Mutating a minibinder against a Saprospirales glutaredoxin

The target was a glutaredoxin from Saprospirales, possibly a single domain of the protein.

Target sequence: MKSHLREIVLYYDPESSSGKMTAAYARSLSHNVILYSYDKAPPTVTGWRGILQALGMEPKELLDKSKEYYQSNIRGKDFDDEGWLNVIKNNPKLIKYPIAIRGKEAVFCSTPTSILKLVNKSNTERYH

Starting binder sequence: SNEPGLLTEAELKRVFAGLLAYRRDYLAKVRARGGPPDPAQREEIALIAQLGRILRRKIPEARARAAQ

The predicted pose of the binder on its target:
Amino acid sequence: MKSHLREIVLYYDPESSSGKMTAAYARSLSHNVILYSYDKAPPTVTGWRGILQALGMEPKELLDKSKEYYQSNIRGKDFDDEGWLNVIKNNPKLIKYPIAIRGKEAVFCSTPTSILKLVNKSNTERYH
Amino acid sequence: SNEPGLLTEAELKRVFAGLLAYRRDYLAKVRARGGPPDPAQREEIALIAQLGRILRRKIPEARARAAQ
């Protein structure tokens, strides 16, 4: 029996391979997962600020810099804080990986195992 | 799009296959670097194994649910 239930919120691109895999891993680890498509249920601007603070990341670090759109339209430009939030909000396909959130903790899910860092970090009993 | 609730057996098998492919590629990178795995590589190998054990348990559970 699990020691307690923990809600995991996952923002992801459901059309992406990494998004589909991370969502499946999250659902395998927890009965209490809420899935938000970056497209269909994006964070608000205030939500993005909170997510970035919890990740400890700058907006540019979320973006897939290998994409032609980034190289042609974003690279080298100097945006202010609000401008960067608008770049993220307007370009959800450029967000490279899913973001898993539980309470005040967040993980940028760059690998299939990233979701376990959220669970292990909480000092929750592990499933064996 | 997204379905709330538990994964099907077919979905779990696809996820497990993806994990095995990731494991294969990761271990190849470790070997190509040479020498014993560093602490970060050992941690990643352990996490892959942990996730694999979870998926192996979940697959027969999903099969049993489908039979109900």

Every structure and binding outcome described here was computed rather than measured.

The first design changed binder Leu19 to Glu and Leu55 to Ile, and in this variant predicted binding was preserved. Glu19 rested against target Tyr25, which Leu19 had only grazed, and Ile55 kept the old contact with that residue. Binder Leu7 slipped off target Ala24, possibly offsetting any gain. The starting sequence remained the current lead.

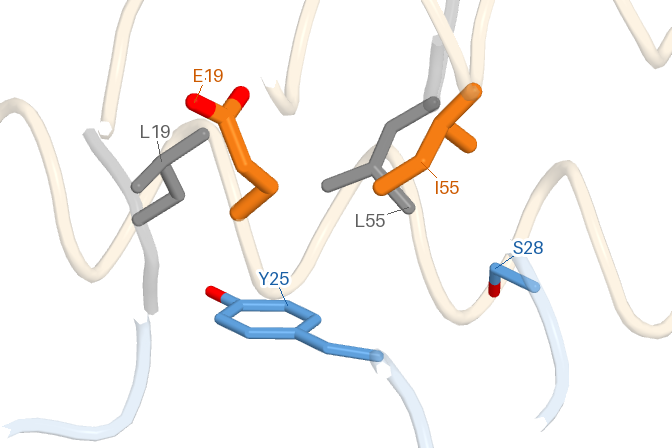
Binder Leu19 to Glu and Leu55 to Ile beside target Tyr25 and Ser28, with old side chains gray, new ones orange and target residues blue. The close-ups each come from a single predicted structure, whose polar contacts are dashed; the text follows the consensus of the predictions, so the two can differ.

When Pro4 to Glu and Gly5 to Asn were introduced into the binder, predicted binding improved. Gly5's backbone hydrogen bond to target Arg27 gave way to glancing contacts from both new loop residues. The gains lay elsewhere: binder Tyr22 met target Thr111, while target Lys117 gained a salt bridge from binder Glu44 and packing from Leu47. The altered loop may have let the helices settle differently. This became the current lead.

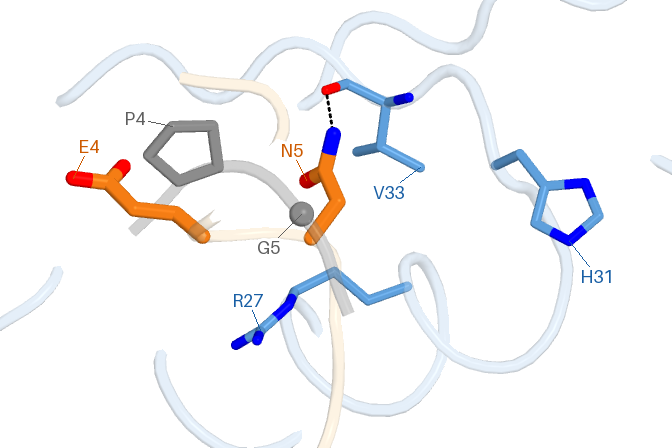
Binder Pro4 to Glu and Gly5 to Asn, with target Arg27, His31 and Val33.

According to the model, binder Tyr22 to Leu with Glu44 to Ser likely diminished binding greatly. No reliable complex emerged. Tyr22, in the first helix, had covered target Thr111 and Pro112, while Glu44, in the second, had hydrogen-bonded to target Thr113 and paired with Lys117. Smaller, uncharged replacements probably could not hold this patch.

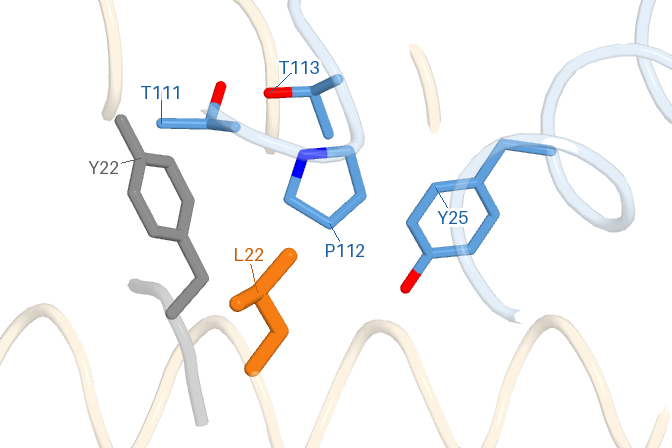
Binder Tyr22 to Leu near target Tyr25, Thr111, Pro112 and Thr113.

Binder Glu11 to Gln with Glu44 to Met was flagged as probably far looser than the current lead, and the model could not settle on a placement. Glu11 had only brushed target Arg27, so the likelier cause was methionine's inability to replace the salt bridge to target Lys117.

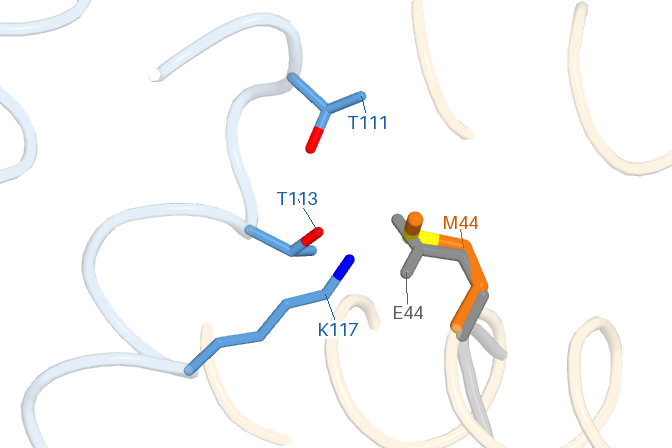
Binder Glu44 to Met, overlaid on the earlier pose, with target Thr111, Thr113 and Lys117.

In the variant with binder Leu19 to Ile, Leu51 to Lys and Ile54 to Val, the predicted interaction was greatly weakened. Its bound geometry was uncertain. Leu51 had sat among target Tyr25, Leu29 and Pro112, a largely nonpolar patch where burying a charge would plausibly be costly, though the other mutations may have contributed.

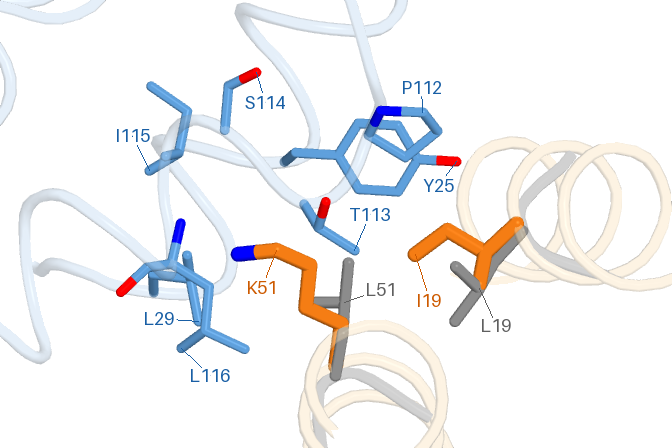
Binder Leu51 to Lys and Leu19 to Ile, overlaid on the earlier pose, near target Tyr25, Leu29 and Pro112.

When Glu44 to Asp and Leu51 to Ile entered the binder, predicted binding fell sharply, leaving no trustworthy pose. Both mutations look conservative, but aspartate has a shorter reach and isoleucine branches closer to the backbone. Matching charge and greasiness was apparently not enough.

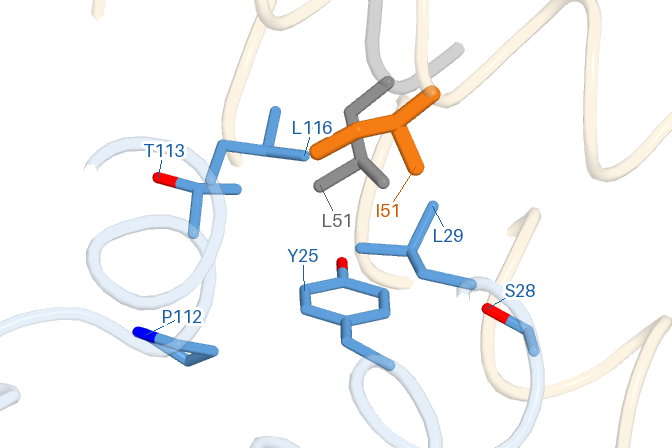
Binder Leu51 to Ile among target Tyr25, Leu29, Pro112 and Leu116.

From what the model said, binder Leu47 to Ile with Ile54 to Met likely reduced binding by a wide margin. Ile47 retained target Thr113 and Leu116 but lost Lys117, Met54 still lay against target Leu29, and binder Leu51 left target Pro112. The reshaped side chains may have disturbed the seating of the second helix.

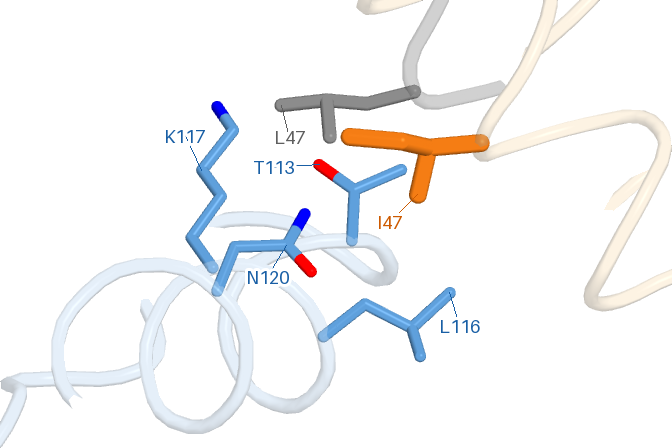
Binder Leu47 to Ile facing target Thr113, Leu116, Lys117 and Asn120.

The prediction marked binder Val15 to Met with Leu51 to Phe as probably looser than the current lead. Met15 reproduced valine's contacts with target Ala24 and Tyr25. Phe51 gave up target Pro112 and reached Ile115 and Leu116 instead, suggesting that a larger side chain can find new neighbors without fitting better.

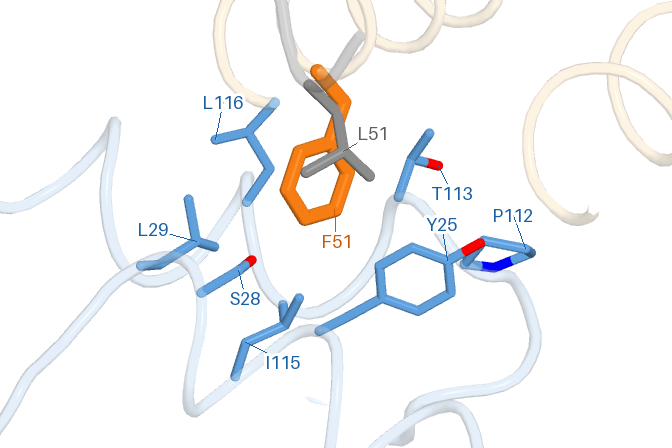
Binder Leu51 to Phe among target Tyr25, Leu29, Pro112, Ile115 and Leu116.

In the variant carrying binder Arg14 to Glu and Glu44 to Asp, the modelled interaction was weakened. Position 14 lost a faint contact with target Met21. Asp44 merely skimmed target Thr111, apparently too short to bond with Thr113 and Lys117. Backbone hydrogen bonds linking binder Val15 and Leu19 to target Tyr25 also disappeared.

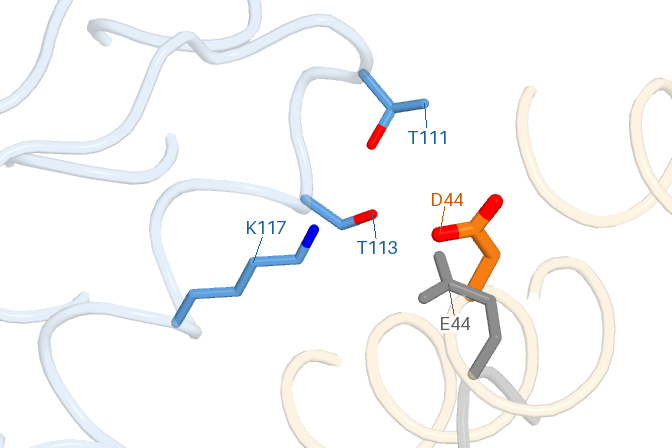
Binder Glu44 to Asp beside target Thr111, Thr113 and Lys117.

With Leu7 to Pro, Arg14 to Gln and Glu44 to Arg in the binder, binding was expected to weaken greatly. Leu7 had spanned target Ala24, Arg27 and Ser28, whereas proline reached only Arg27. Arg44 lost glutamate's hydrogen bond and salt bridge, and its positive charge was probably unwelcome near target Lys117.

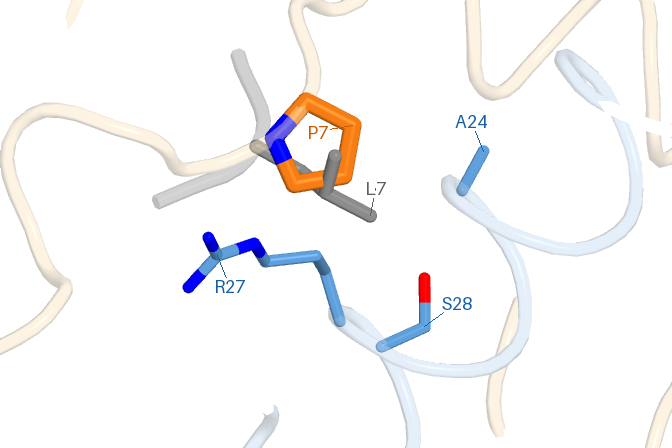
Binder Leu7 to Pro next to target Ala24, Arg27 and Ser28.

The model indicated that binder Leu6 to Tyr, Glu44 to Arg and Leu55 to Phe likely diminished binding severely. It offered no dependable structure to inspect. Leu6 and Leu55 had been marginal to the interface, so charge reversal at position 44 was the main suspect, although added aromatic bulk could also have interfered.

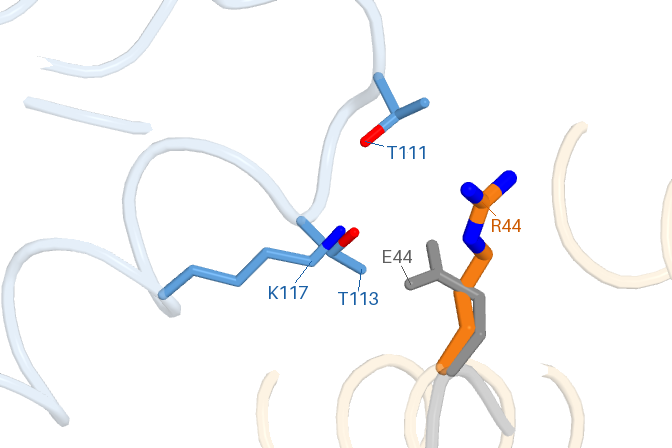
Binder Glu44 to Arg, overlaid on the earlier pose, with target Thr111, Thr113 and Lys117.

Binder Glu11 to Gln, Leu47 to Gln and Ile54 to Val together were predicted to be about indistinguishable from the current lead. Gln47 stayed against target Thr113 and Leu116, but its packing on Lys117 vanished, as did binder Glu44's salt bridge. New contacts, including binder Val54 with target Ser28 and binder Val15 with target Met21, may have compensated. The mutations were not kept.

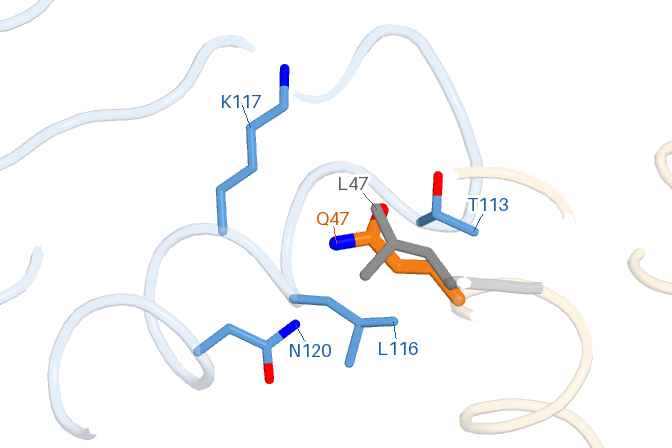
Binder Leu47 to Gln facing target Thr113, Leu116, Lys117 and Asn120.

In the binder variant with Asn5 to Phe and Leu19 to Met, the computed interaction was weakened. Phe5 leaned on target Arg27 more fully than asparagine had, and Met19 kept the backbone hydrogen bond to target Tyr25. However, binder Glu44 lost its pairing with target Lys117, perhaps outweighing the loop's gain.

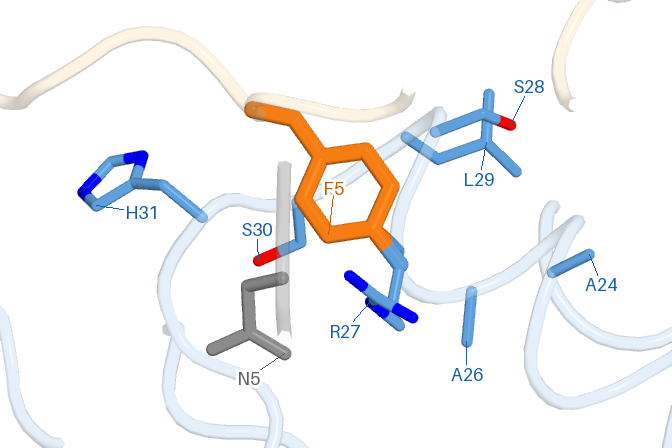
Binder Asn5 to Phe near target Arg27, Ser28 and His31, with the old binder overlaid on the new pose.

When Arg14 to Thr and Gly52 to Thr were introduced into the binder, predicted binding improved. The contacts did not explain why: position 14 still only grazed target Met21, and position 52 had no steady target partner. Replacing a flexible glycine may have steadied the second helix. This design became the current lead.

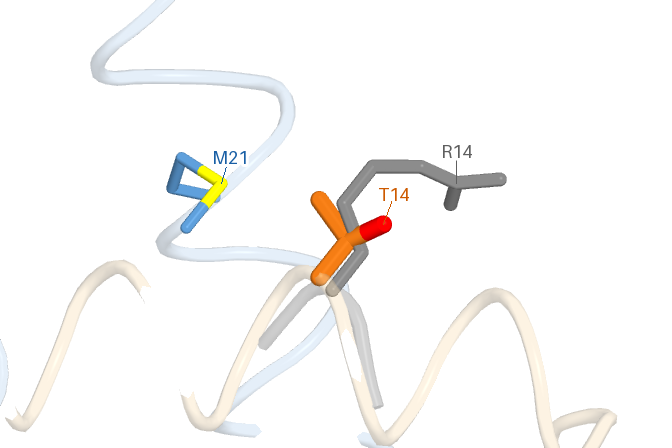
Binder Arg14 to Thr beside target Met21.

By the model's account, binder Leu7 to Met, Gly18 to Asp and Ala21 to Arg likely enhanced binding. Met7 held target Arg27 and Ser28 but not Ala24, Asp18 lightly touched target Met21 and Tyr25, and Arg21 made no lasting contact. Binder Leu6, Leu12 and Leu19 gained packing on target His31, Ser28 and Tyr25, respectively, which may have outweighed the lost backbone hydrogen bonds to Tyr25. All three mutations were carried forward.

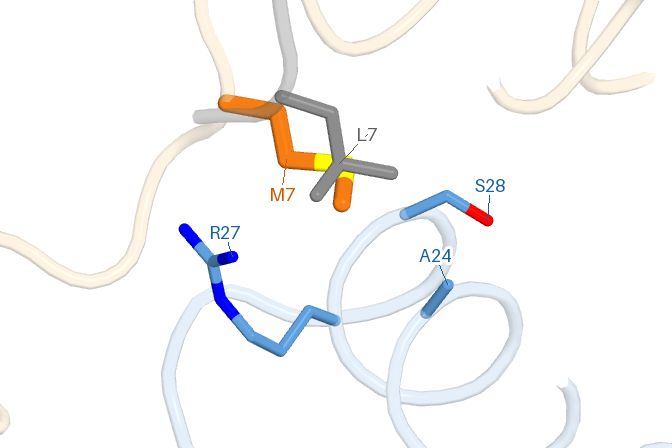
Binder Leu7 to Met next to target Ala24, Arg27 and Ser28.

The model flagged binder Leu47 to Gln with Lys58 to Thr as probably far looser than the current lead. Gln47 traded packing on target Lys117 for a hydrogen bond to Thr113. Lys58 had lain across target Ser28 and Leu29, but threonine scarcely reached Ser28, which binder Met7 and Leu12 also released. Since Gln47 had been tolerated in another combination, shortening residue 58 was a plausible cause.

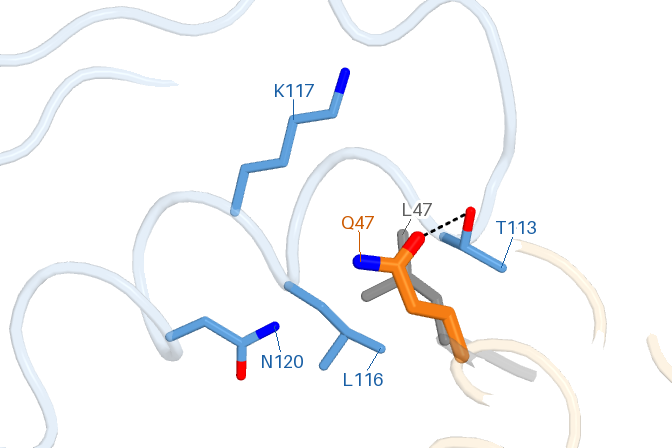
Binder Leu47 to Gln with target Thr113, Leu116, Lys117 and Asn120.

In the variant with binder Ala46 to Arg, Ala49 to Arg and Pro60 to Ala, the predicted interaction was strengthened. None of these second-helix positions steadily touched the target before or after, so the effect was presumably indirect, perhaps through helix stability. Binder Glu11 gained a salt bridge to target Arg27, and binder Val15 and Asp18 settled against target Ala24 and Met21, respectively, though some contacts elsewhere lapsed. This became the current lead.

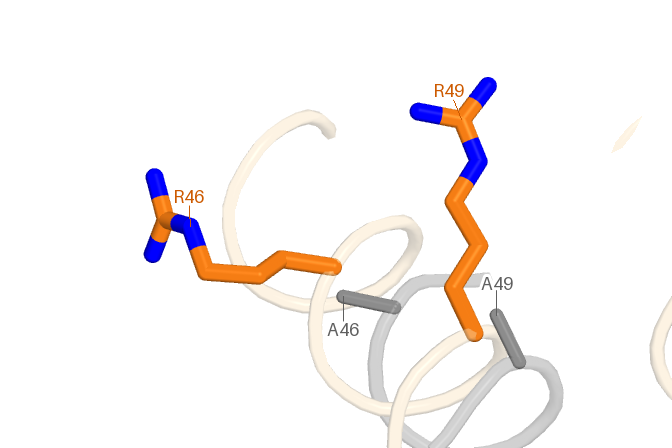
Binder Ala46 to Arg and Ala49 to Arg, with no target residue close enough to draw.

Once Leu6 to Gly and Met7 to Phe were placed in the binder, predicted binding weakened greatly. Gly6 lost leucine's light contacts, and Phe7 kept target Ala24 and Arg27 but missed Ser28. Binder Glu11's salt bridge also broke, suggesting that a more flexible loop with a bulky ring fitted this region poorly.

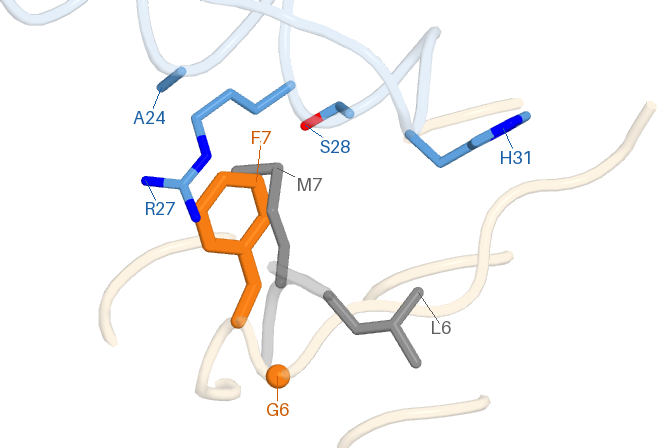
Binder Leu6 to Gly and Met7 to Phe, with target Ala24, Arg27, Ser28 and His31.

From what the model said, binder Leu6 to Phe, Asp18 to Ala and Arg57 to His likely diminished binding greatly. Phe6 gained packing on target His31, and position 57 stayed out of steady contact. Asp18 had come to press against target Met21 and Tyr25 and hydrogen-bond to the tyrosine, whereas alanine only brushed them. That loss, along with binder Glu44's salt bridge, probably outweighed the gain.

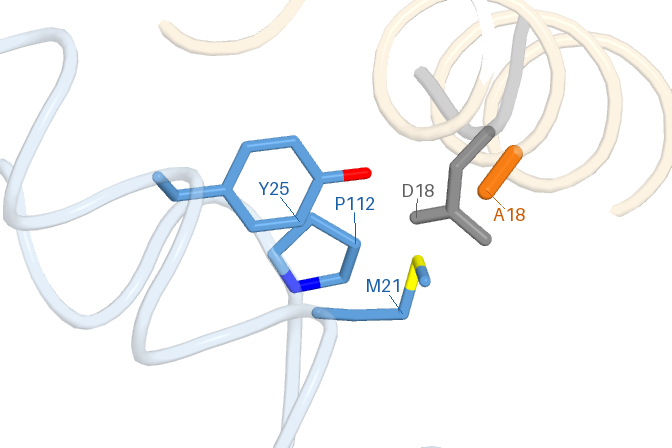
Binder Asp18 to Ala near target Met21, Tyr25 and Pro112.

The best design overall carried Pro4 to Glu, Gly5 to Asn, Leu7 to Met, Arg14 to Thr, Gly18 to Asp, Ala21 to Arg, Ala46 to Arg, Ala49 to Arg, Gly52 to Thr and Pro60 to Ala. It was predicted to bind far better than the start, with a confidently modelled interface.

Final binder sequence: SNEENLMTEAELKTVFADLLRYRRDYLAKVRARGGPPDPAQREEIRLIRQLTRILRRKIAEARARAAQ

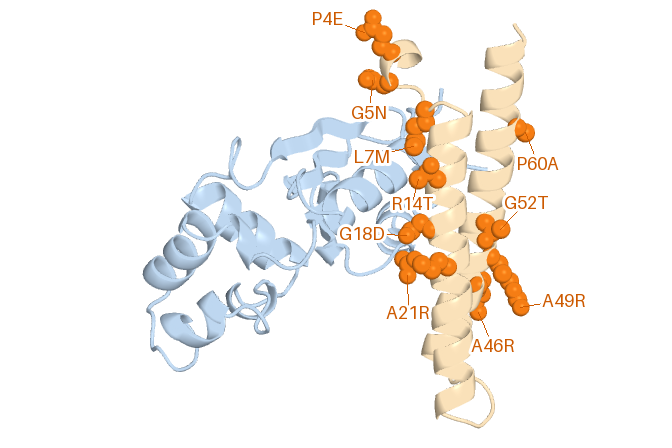
The final complex, with the target pale blue, the binder pale orange and side chains that differ from the start as orange spheres.

On the binder's second helix, the predictions favored glutamate at position 44, with the length and charge to engage target Thr113 and Lys117, and leucine at 51, against target Tyr25 and Leu29. Every design replacing either fared worse, though always alongside other mutations. Around them, binder Leu47 and Gln50 covered target Leu116, Gln50 hydrogen-bonded to target Asn120, and binder Ile54 met target Leu29.

In the binder's loop and first helix, they favored a flexible nonpolar residue, leucine or methionine, at 7 across target Ala24, Arg27 and Ser28. Acidic residues at binder positions 11 and 18 supplied a salt bridge to target Arg27 and a hydrogen bond to target Tyr25. Binder Val15 and Leu19 added nonpolar packing on that tyrosine, and binder Tyr22 covered target Thr111 and Pro112.

The predictions disfavored combinations that shortened or removed the acid at binder position 44, reshaped or charged 51, put proline or phenylalanine at 7, or trimmed 18, 22 or 58. The predicted gains came from grouped mutations at the edge of the interface or away from it, with the central side chains left in place.